Nanobody substitutions against the DRBM domain of ribonuclease 3

The target is the DRBM domain of ribonuclease 3 from Roseburia hominis.

Target sequence: DSIGQLEILARRGYFSIPQYDFKETHDEDGNPVWNCKCSIKEKDTVTNGRSSSKKDAKKQAAYDMLTFVLE

Starting nanobody, numbered sequentially along the chain: EVQLVESGGGVVQPGGSLRLSCAASGFPLIIYTSYWYRQAAGIERELIASIVFSGRTEYVDSVKGRFTISRDNSENTMYLQMNSLRAEDTGLYYCTARLRVGGVPPSRDDDYWGQGTLVTVSS

Structure prediction before any mutation:
């Protein structure tokens, strides 16, 4: 998956281990909504994921970061 | 241990179709930009199609609308669907995979090439 793929690239030395920061918000019905920011020390770009699932928010952020570093 | 293996080449009539495969082993193809090249006798090798991590594709004008590059990540394989084949499409077709990471100098160690598969378009 994208989280694992970013970690593999970091361990190969292309960039530092990605950092993930989570914030919980709530929708208009009070249901939790997770926001995840992915950052890499050497890169100016910070990507975001948003989902009812913490894991899926992380996967979205990781996918977008992977797109940025590979394209 | 690390390989790209092309298959699916053959002899086909003008107007016909052929599907080439490029199976990768020893590395995850998805994080590489994948390319198809072709080389006809007496001509320099020509890049004809590419697919990047997100799935965005690019084609040389001579194959646009006729060829489609695609990828099956579960099979670690990419494909080239060739339709409306013409005599000038005859050549040796190679797949390549290239890892490029932004802000990092290029390295030959992350480029892989297949051996090629022959496509002959003739009456």
């Amino acid at each position: 998956d994208s989280i694992g793929q970013l970690e593999i690239l970091a361990r190969r030395g292309y960039f530092s281990i990605p950092q993930y920061d989570f914030k919980e918000t709530h929708d208009e019905d009070g249901n939790p909504v997770w926001n995840c920011k992915c950052s890499i020390k050497e890169k100016d770009t910070v990507t975001n994921g948003r989902s009812s699932s913490k894991k899926d928010a992380k996967k979205q952020a990781a996918y977008d970061m992977l797109t940025f570093v590979l394209e | 241990e690390v390989q790209l293996v092309e298959s699916g080449g053959g002899v086909v009539q003008p107007g016909g179709s052929l599907r080439l495969s490029c199976a990768a082993s020893g590395f995850p193809l998805i994080i590489y930009t994948s390319y198809w090249y072709r080389q006809a006798a007496g001509i320099e090798r020509e890049l004809i199609a590419s697919i990047v991590f997100s799935g965005r594709t690019e084609y040389v004008d001579s194959v646009k609308g006729r060829f489609t590059i695609s990828r099956d990540n579960s099979e670690n394989t990419m494909y080239l669907q060739m339709n409306s084949l013409r005599a000038e499409d005859t050549g040796l077709y190679y797949c390549t995979a290239r890892l490029r990471v932004g802000g990092v100098p290029p390295s030959r160690d992350d480029d892989y090439w297949g051996q090629g598969t022959l496509v002959t378009v003739s009456s």

Every structure and outcome here reflects how a predictive model sees the interface, and none is a laboratory measurement.

The first step is V101L in the binder's CDR3 loop, where valine rests against target Y14 and F15. The variant ranks worse, so the starting design remains the parent sequence. Leucine keeps Y14 but trades F15 for target V69, while binder R108 comes to touch Y14. The shorter valine probably fits the aromatic pair more closely.

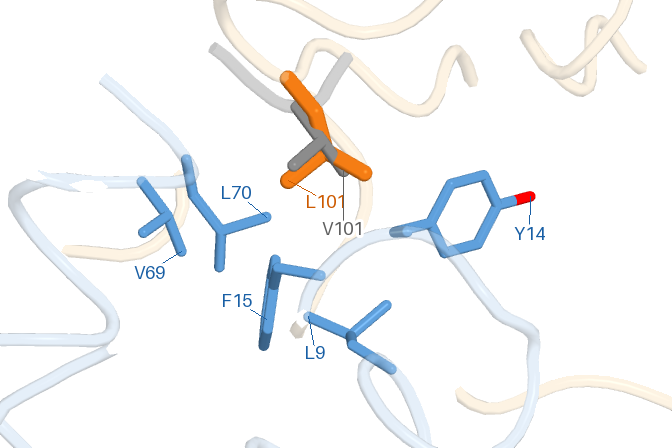
V101L beside target Y14, F15 and V69, with the old side chain gray, the new one orange and target residues blue. Each close-up shows one of several predicted models, with close polar atoms joined by dashes; only those that persist from model to model count as bonds in the text.

In CDR1, I31W replaces an isoleucine lying against target Q5 and L70. It comes out behind in the prediction and is dropped. The binder can no longer be placed reliably, so crowding by the tryptophan is only a possible cause.

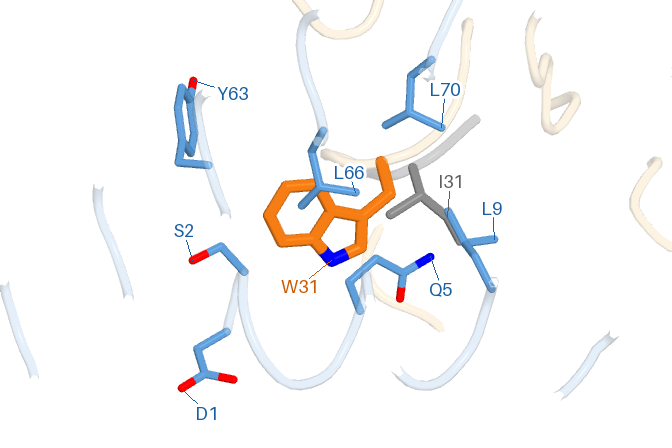
I31W near target Q5, L9 and L70.

The next step combines I31L, R56Y and D110H. In the parent sequence, I31 touches target Q5 and L70, R56 in CDR2 grazes target E71, and D110 in CDR3 hydrogen-bonds to target Y14. Predicted affinity falls steeply, and none is kept. With no dependable structure, the loss cannot be traced to any one substitution.

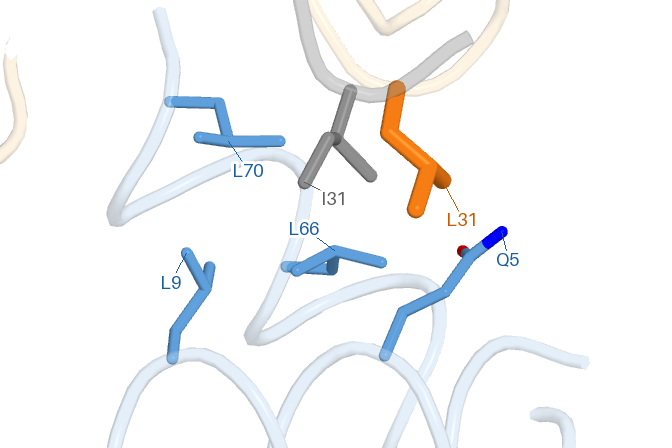
I31L, laid onto the earlier design's pose, with target Q5, L9, L66 and L70.

D110E lengthens the acidic side chain that bonds to target Y14. This design ranks better and becomes the parent sequence. Glutamate retains the bond and adds a salt bridge to target R12, probably because the extra methylene brings its charge within reach. Binder R108 also gains hydrogen bonds to the R12 backbone and, through its own backbone, to Y14, while binder I31 picks up target L9.

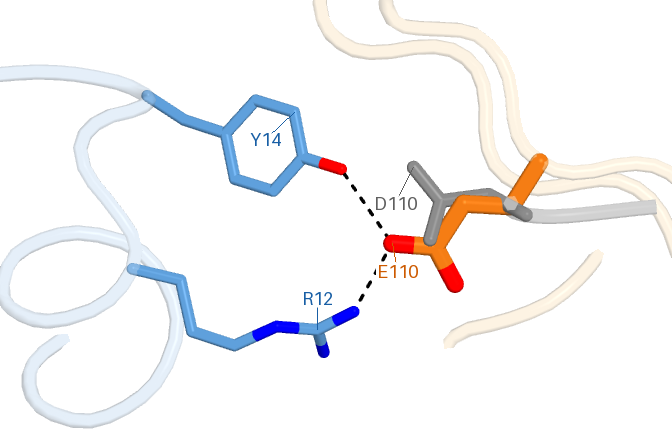
D110E with target R12 and Y14.

I31W, F53R and S54R arrive together. Beforehand, I31 touches target Q5, L9 and L70, and F53 in CDR2 covers target Y63, L66, T67 and L70 along a helix. Both F53 and S54 hydrogen-bond to target E71. The combination ranks lower and is discarded. W31 takes over the helical patch, R53 bonds to the L70 backbone and R54 forms a salt bridge with E71, but binder V52, L99 and R108 lose contacts. The rearranged interface seems not to repay what it displaces.

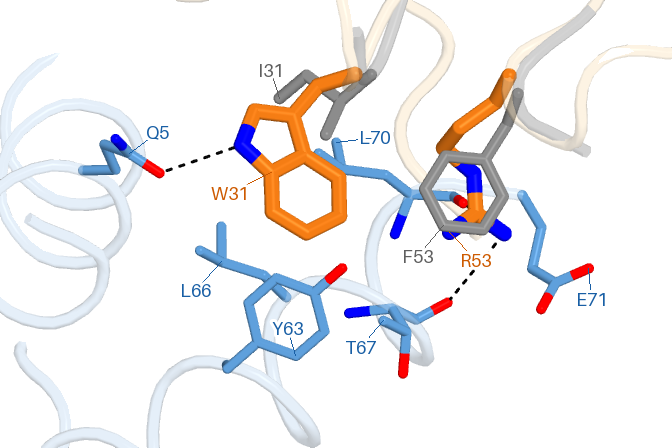
F53R and I31W near target Q5, Y63, L70 and E71, with the old binder laid onto the new pose.

E110Y puts an aromatic ring in place of the glutamate that engages target R12 and Y14. The result ranks far worse, and glutamate stays. Tyrosine finds no lasting partner, and binder I31, F53 and V104 also lose contacts. Removing the charge opposite R12 is a likely contributor.

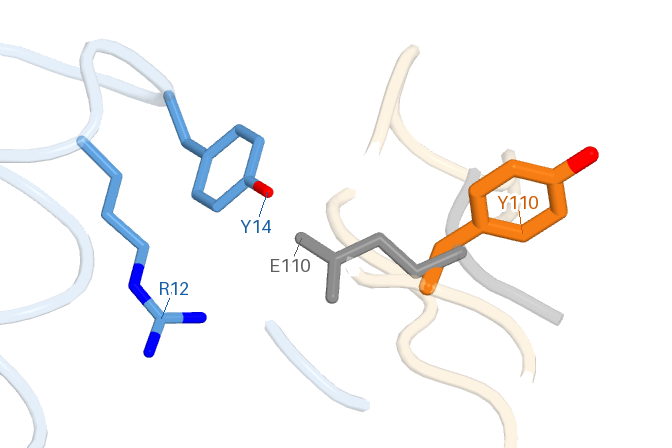
E110Y with target R12 and Y14.

R56A, V104L and R108K form the following step. R56 only brushes target E71, whereas V104 and R108 in CDR3 both lean on target Y14, and R108 hydrogen-bonds to Y14 and the target R12 backbone. The trio comes out far behind in the prediction and is set aside. A56 and L104 hold no stable contact, K108 scarcely reaches R12 and Y14, and CDR2 loses several contacts with E71. Lysine may be unable to reproduce the bonding of arginine's flat guanidinium group, though its effect is not isolated.

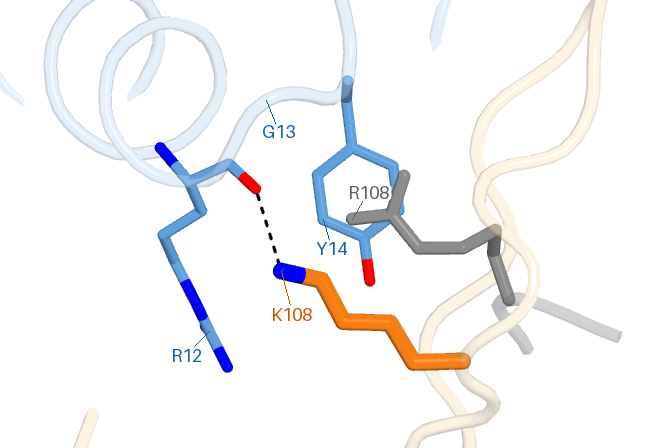
R108K with target R12, G13 and Y14.

E58K reverses the charge of a CDR2 residue that has no persistent target contact. The ranking is essentially unchanged, and the parent sequence keeps E58. Lysine also stays clear of the target, which presumably explains the indifference.

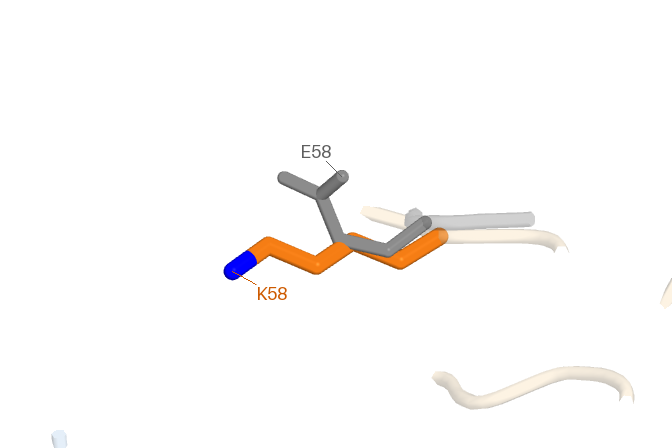
E58K, with no target residue close enough to draw.

G102L adds a side chain to a CDR3 glycine whose backbone hydrogen-bonds to target K43 and the backbone of target V69. Predicted affinity rises, and the substitution is carried forward. Both bonds survive, and leucine now nestles against target F68 and V69, apparently covering nonpolar surface that glycine leaves unused.

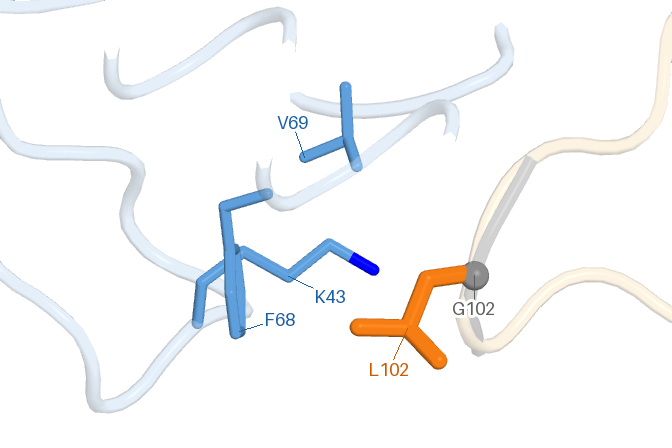
G102L with target K43, F68 and V69.

E110N exchanges the carboxylate facing target R12 and Y14 for a shorter, neutral amide. The variant ranks lower and is not retained. Asparagine still bonds to Y14, but the salt bridge disappears and binder R108 loses part of its hold. Together with the aspartate and tyrosine results, this suggests that the position needs both charge and reach.

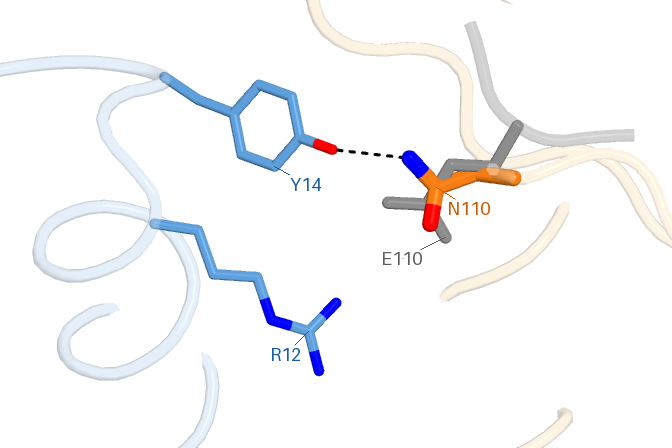
E110N with target R12 and Y14.

V104L, now made alone, enlarges the valine that lies against target Y14. It ranks worse, so valine remains. Leucine touches the same tyrosine, and the contacts do not explain the difference.

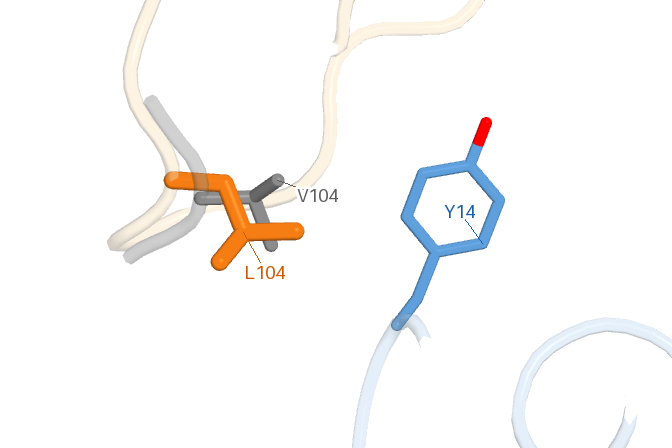
V104L with target Y14.

Another step joins I30V, S54R and R108G. I30 in CDR1 skims target Q5, S54 hydrogen-bonds to target E71, and R108 engages target R12 and Y14. Predicted affinity falls sharply, leaving the parent sequence in place. V30 still skims Q5, R54 gives up E71 for target T67, G108 makes no lasting contact, and binder E110 loses its bond to Y14. Lost hydrogen bonds in both CDR2 and CDR3 may share the blame.

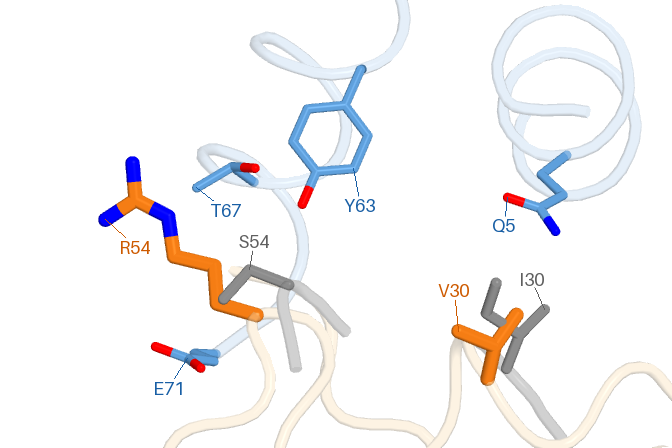
S54R and I30V with target Q5, Y63, T67 and E71.

R108W changes only the arginine that lies on target Y14 and bonds to the target R12 backbone. The design ranks far lower and is dropped. No trustworthy arrangement of the complex emerges, but a rigid indole is plausibly a poor substitute for a long, flexible hydrogen-bond donor.

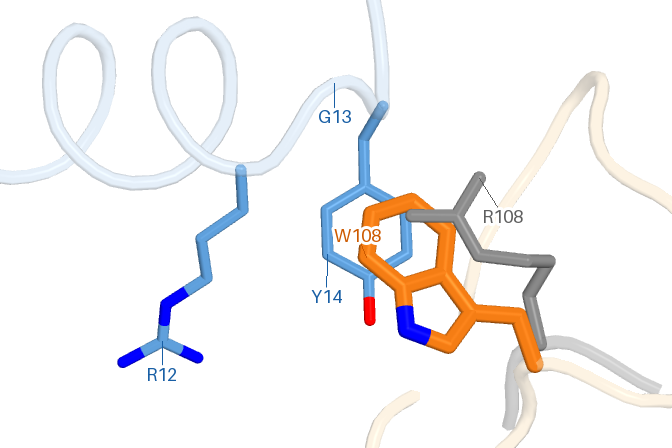
R108W, laid onto the earlier design's pose, with target R12, G13 and Y14.

L99Y alters a CDR3 leucine in contact with target L9 and Y14. In the prediction it comes out far behind, and leucine is kept. The binder's placement becomes uncertain, perhaps because tyrosine is too large or too polar for this spot.

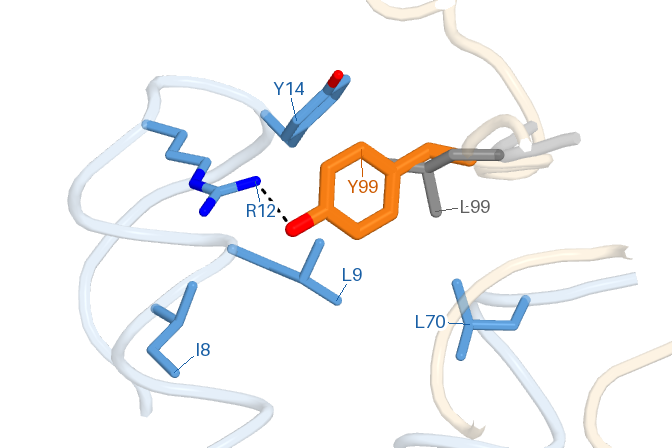
L99Y among target L9, R12, Y14 and L70.

L99I replaces the same leucine, still against target L9 and Y14, with its isomer. The variant ranks worse and is discarded. Isoleucine touches target L70 in place of both former partners, which suggests that shape matters here as well as size and hydrophobicity.

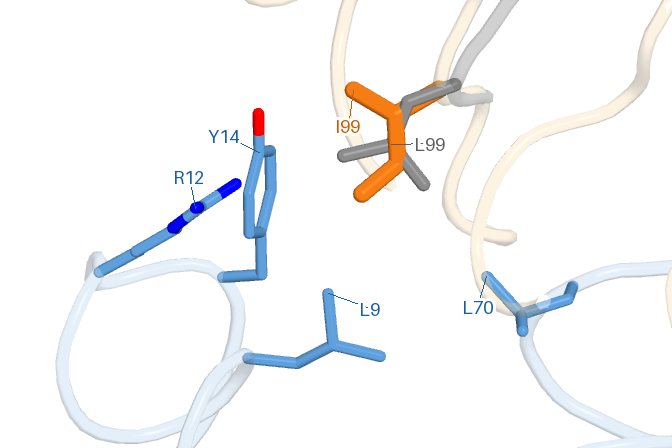
L99I among target L9, R12, Y14 and L70.

I31Q introduces an amide where isoleucine meets target Q5, L9 and L70. Predicted affinity holds about level, and the parent sequence retains isoleucine. Glutamine keeps L9, loses L70 and hydrogen-bonds to the Q5 backbone, so a polar gain may offset a loss of packing.

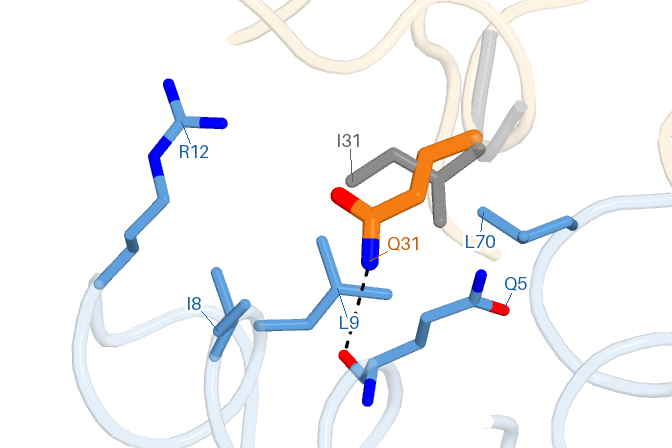
I31Q near target Q5, L9 and L70.

S34A, L102R and D111E are made together. Neither S34 in CDR1 nor D111 in CDR3 consistently touches the target, while L102 rests on target F68 and V69 and bonds through its backbone to target K43 and V69. The design ranks higher, and all three enter the parent sequence. Arginine preserves leucine's contacts and adds a hydrogen bond to the F68 backbone, while A34 and E111 remain without steady partners. The new bond is a plausible cause, but the contributions cannot be separated.

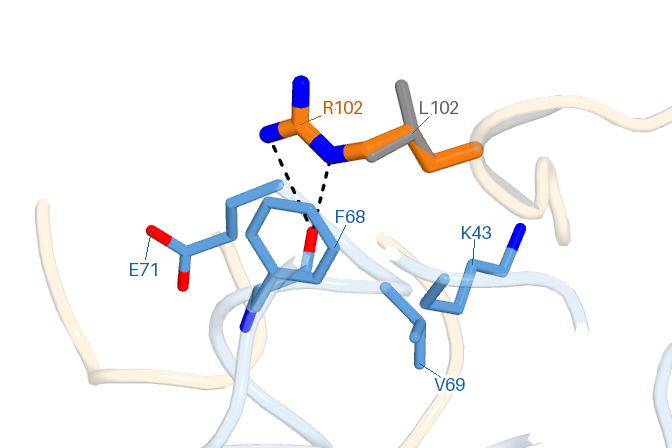
L102R with target K43, F68, V69 and E71.

R102H shortens the side chain that lies along target F68 and V69 and bonds to the F68 backbone. Predicted affinity falls, so arginine stays. Histidine keeps the packing and the bonds made by its own backbone but loses the bond to F68, supporting the inference that this bond helps.

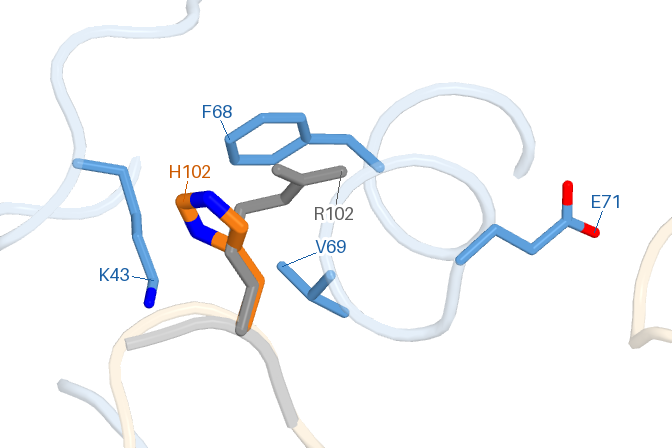
R102H with target K43, F68, V69 and E71.

Y32W enlarges a CDR1 aromatic residue that just grazes target R12. It ranks lower and is not adopted. Tryptophan makes the same marginal contact, leaving the decline unexplained.

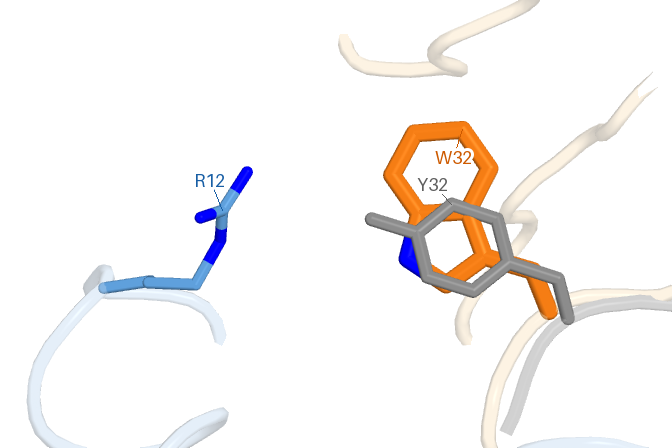
Y32W with target R12.

The best design overall carries S34A, G102R, D110E and D111E. It ranks far better than the starting nanobody, and its interface is predicted with moderate confidence.

Final sequence: EVQLVESGGGVVQPGGSLRLSCAASGFPLIIYTAYWYRQAAGIERELIASIVFSGRTEYVDSVKGRFTISRDNSENTMYLQMNSLRAEDTGLYYCTARLRVRGVPPSRDEEYWGQGTLVTVSS

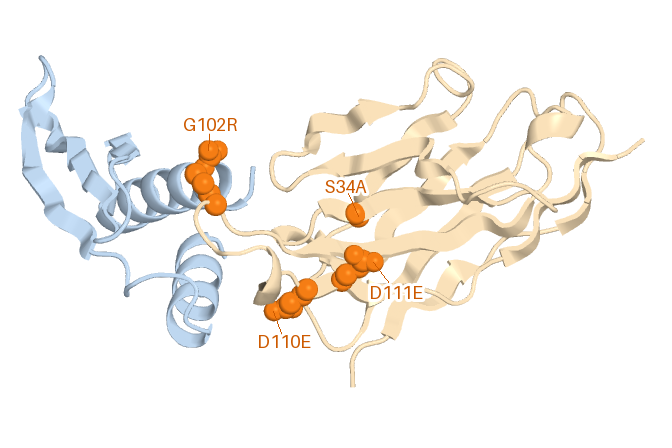
The final complex, with the target pale blue, the binder pale orange and side chains that differ from the start as orange spheres.

The predictions favor a binder whose CDR3 gathers around target Y14 and R12. Its nonpolar contacts come from L99, V101 and V104, each preferred over a close aliphatic relative. Its polar contacts come from arginine at 108 and from glutamate at 110, which appears to supply the length and charge needed to pair with R12. At binder position 102, the favored residue keeps the backbone bonds to target K43 and V69 while covering F68 and V69, and arginine also reaches the F68 backbone.

Outside CDR3, the best modelled interface sets the ring of binder F53 on the target helix from Y63 to L70. Binder V52, S54 and R56 surround target E71 with packing, hydrogen bonds and a salt bridge, although none of these CDR2 residues is tested alone. Binder position 31 accepts a medium-sized isoleucine or glutamine. The predictions disfavor tryptophan at 31, 32 or 108, tyrosine at 99, and loss of the negative charge at 110.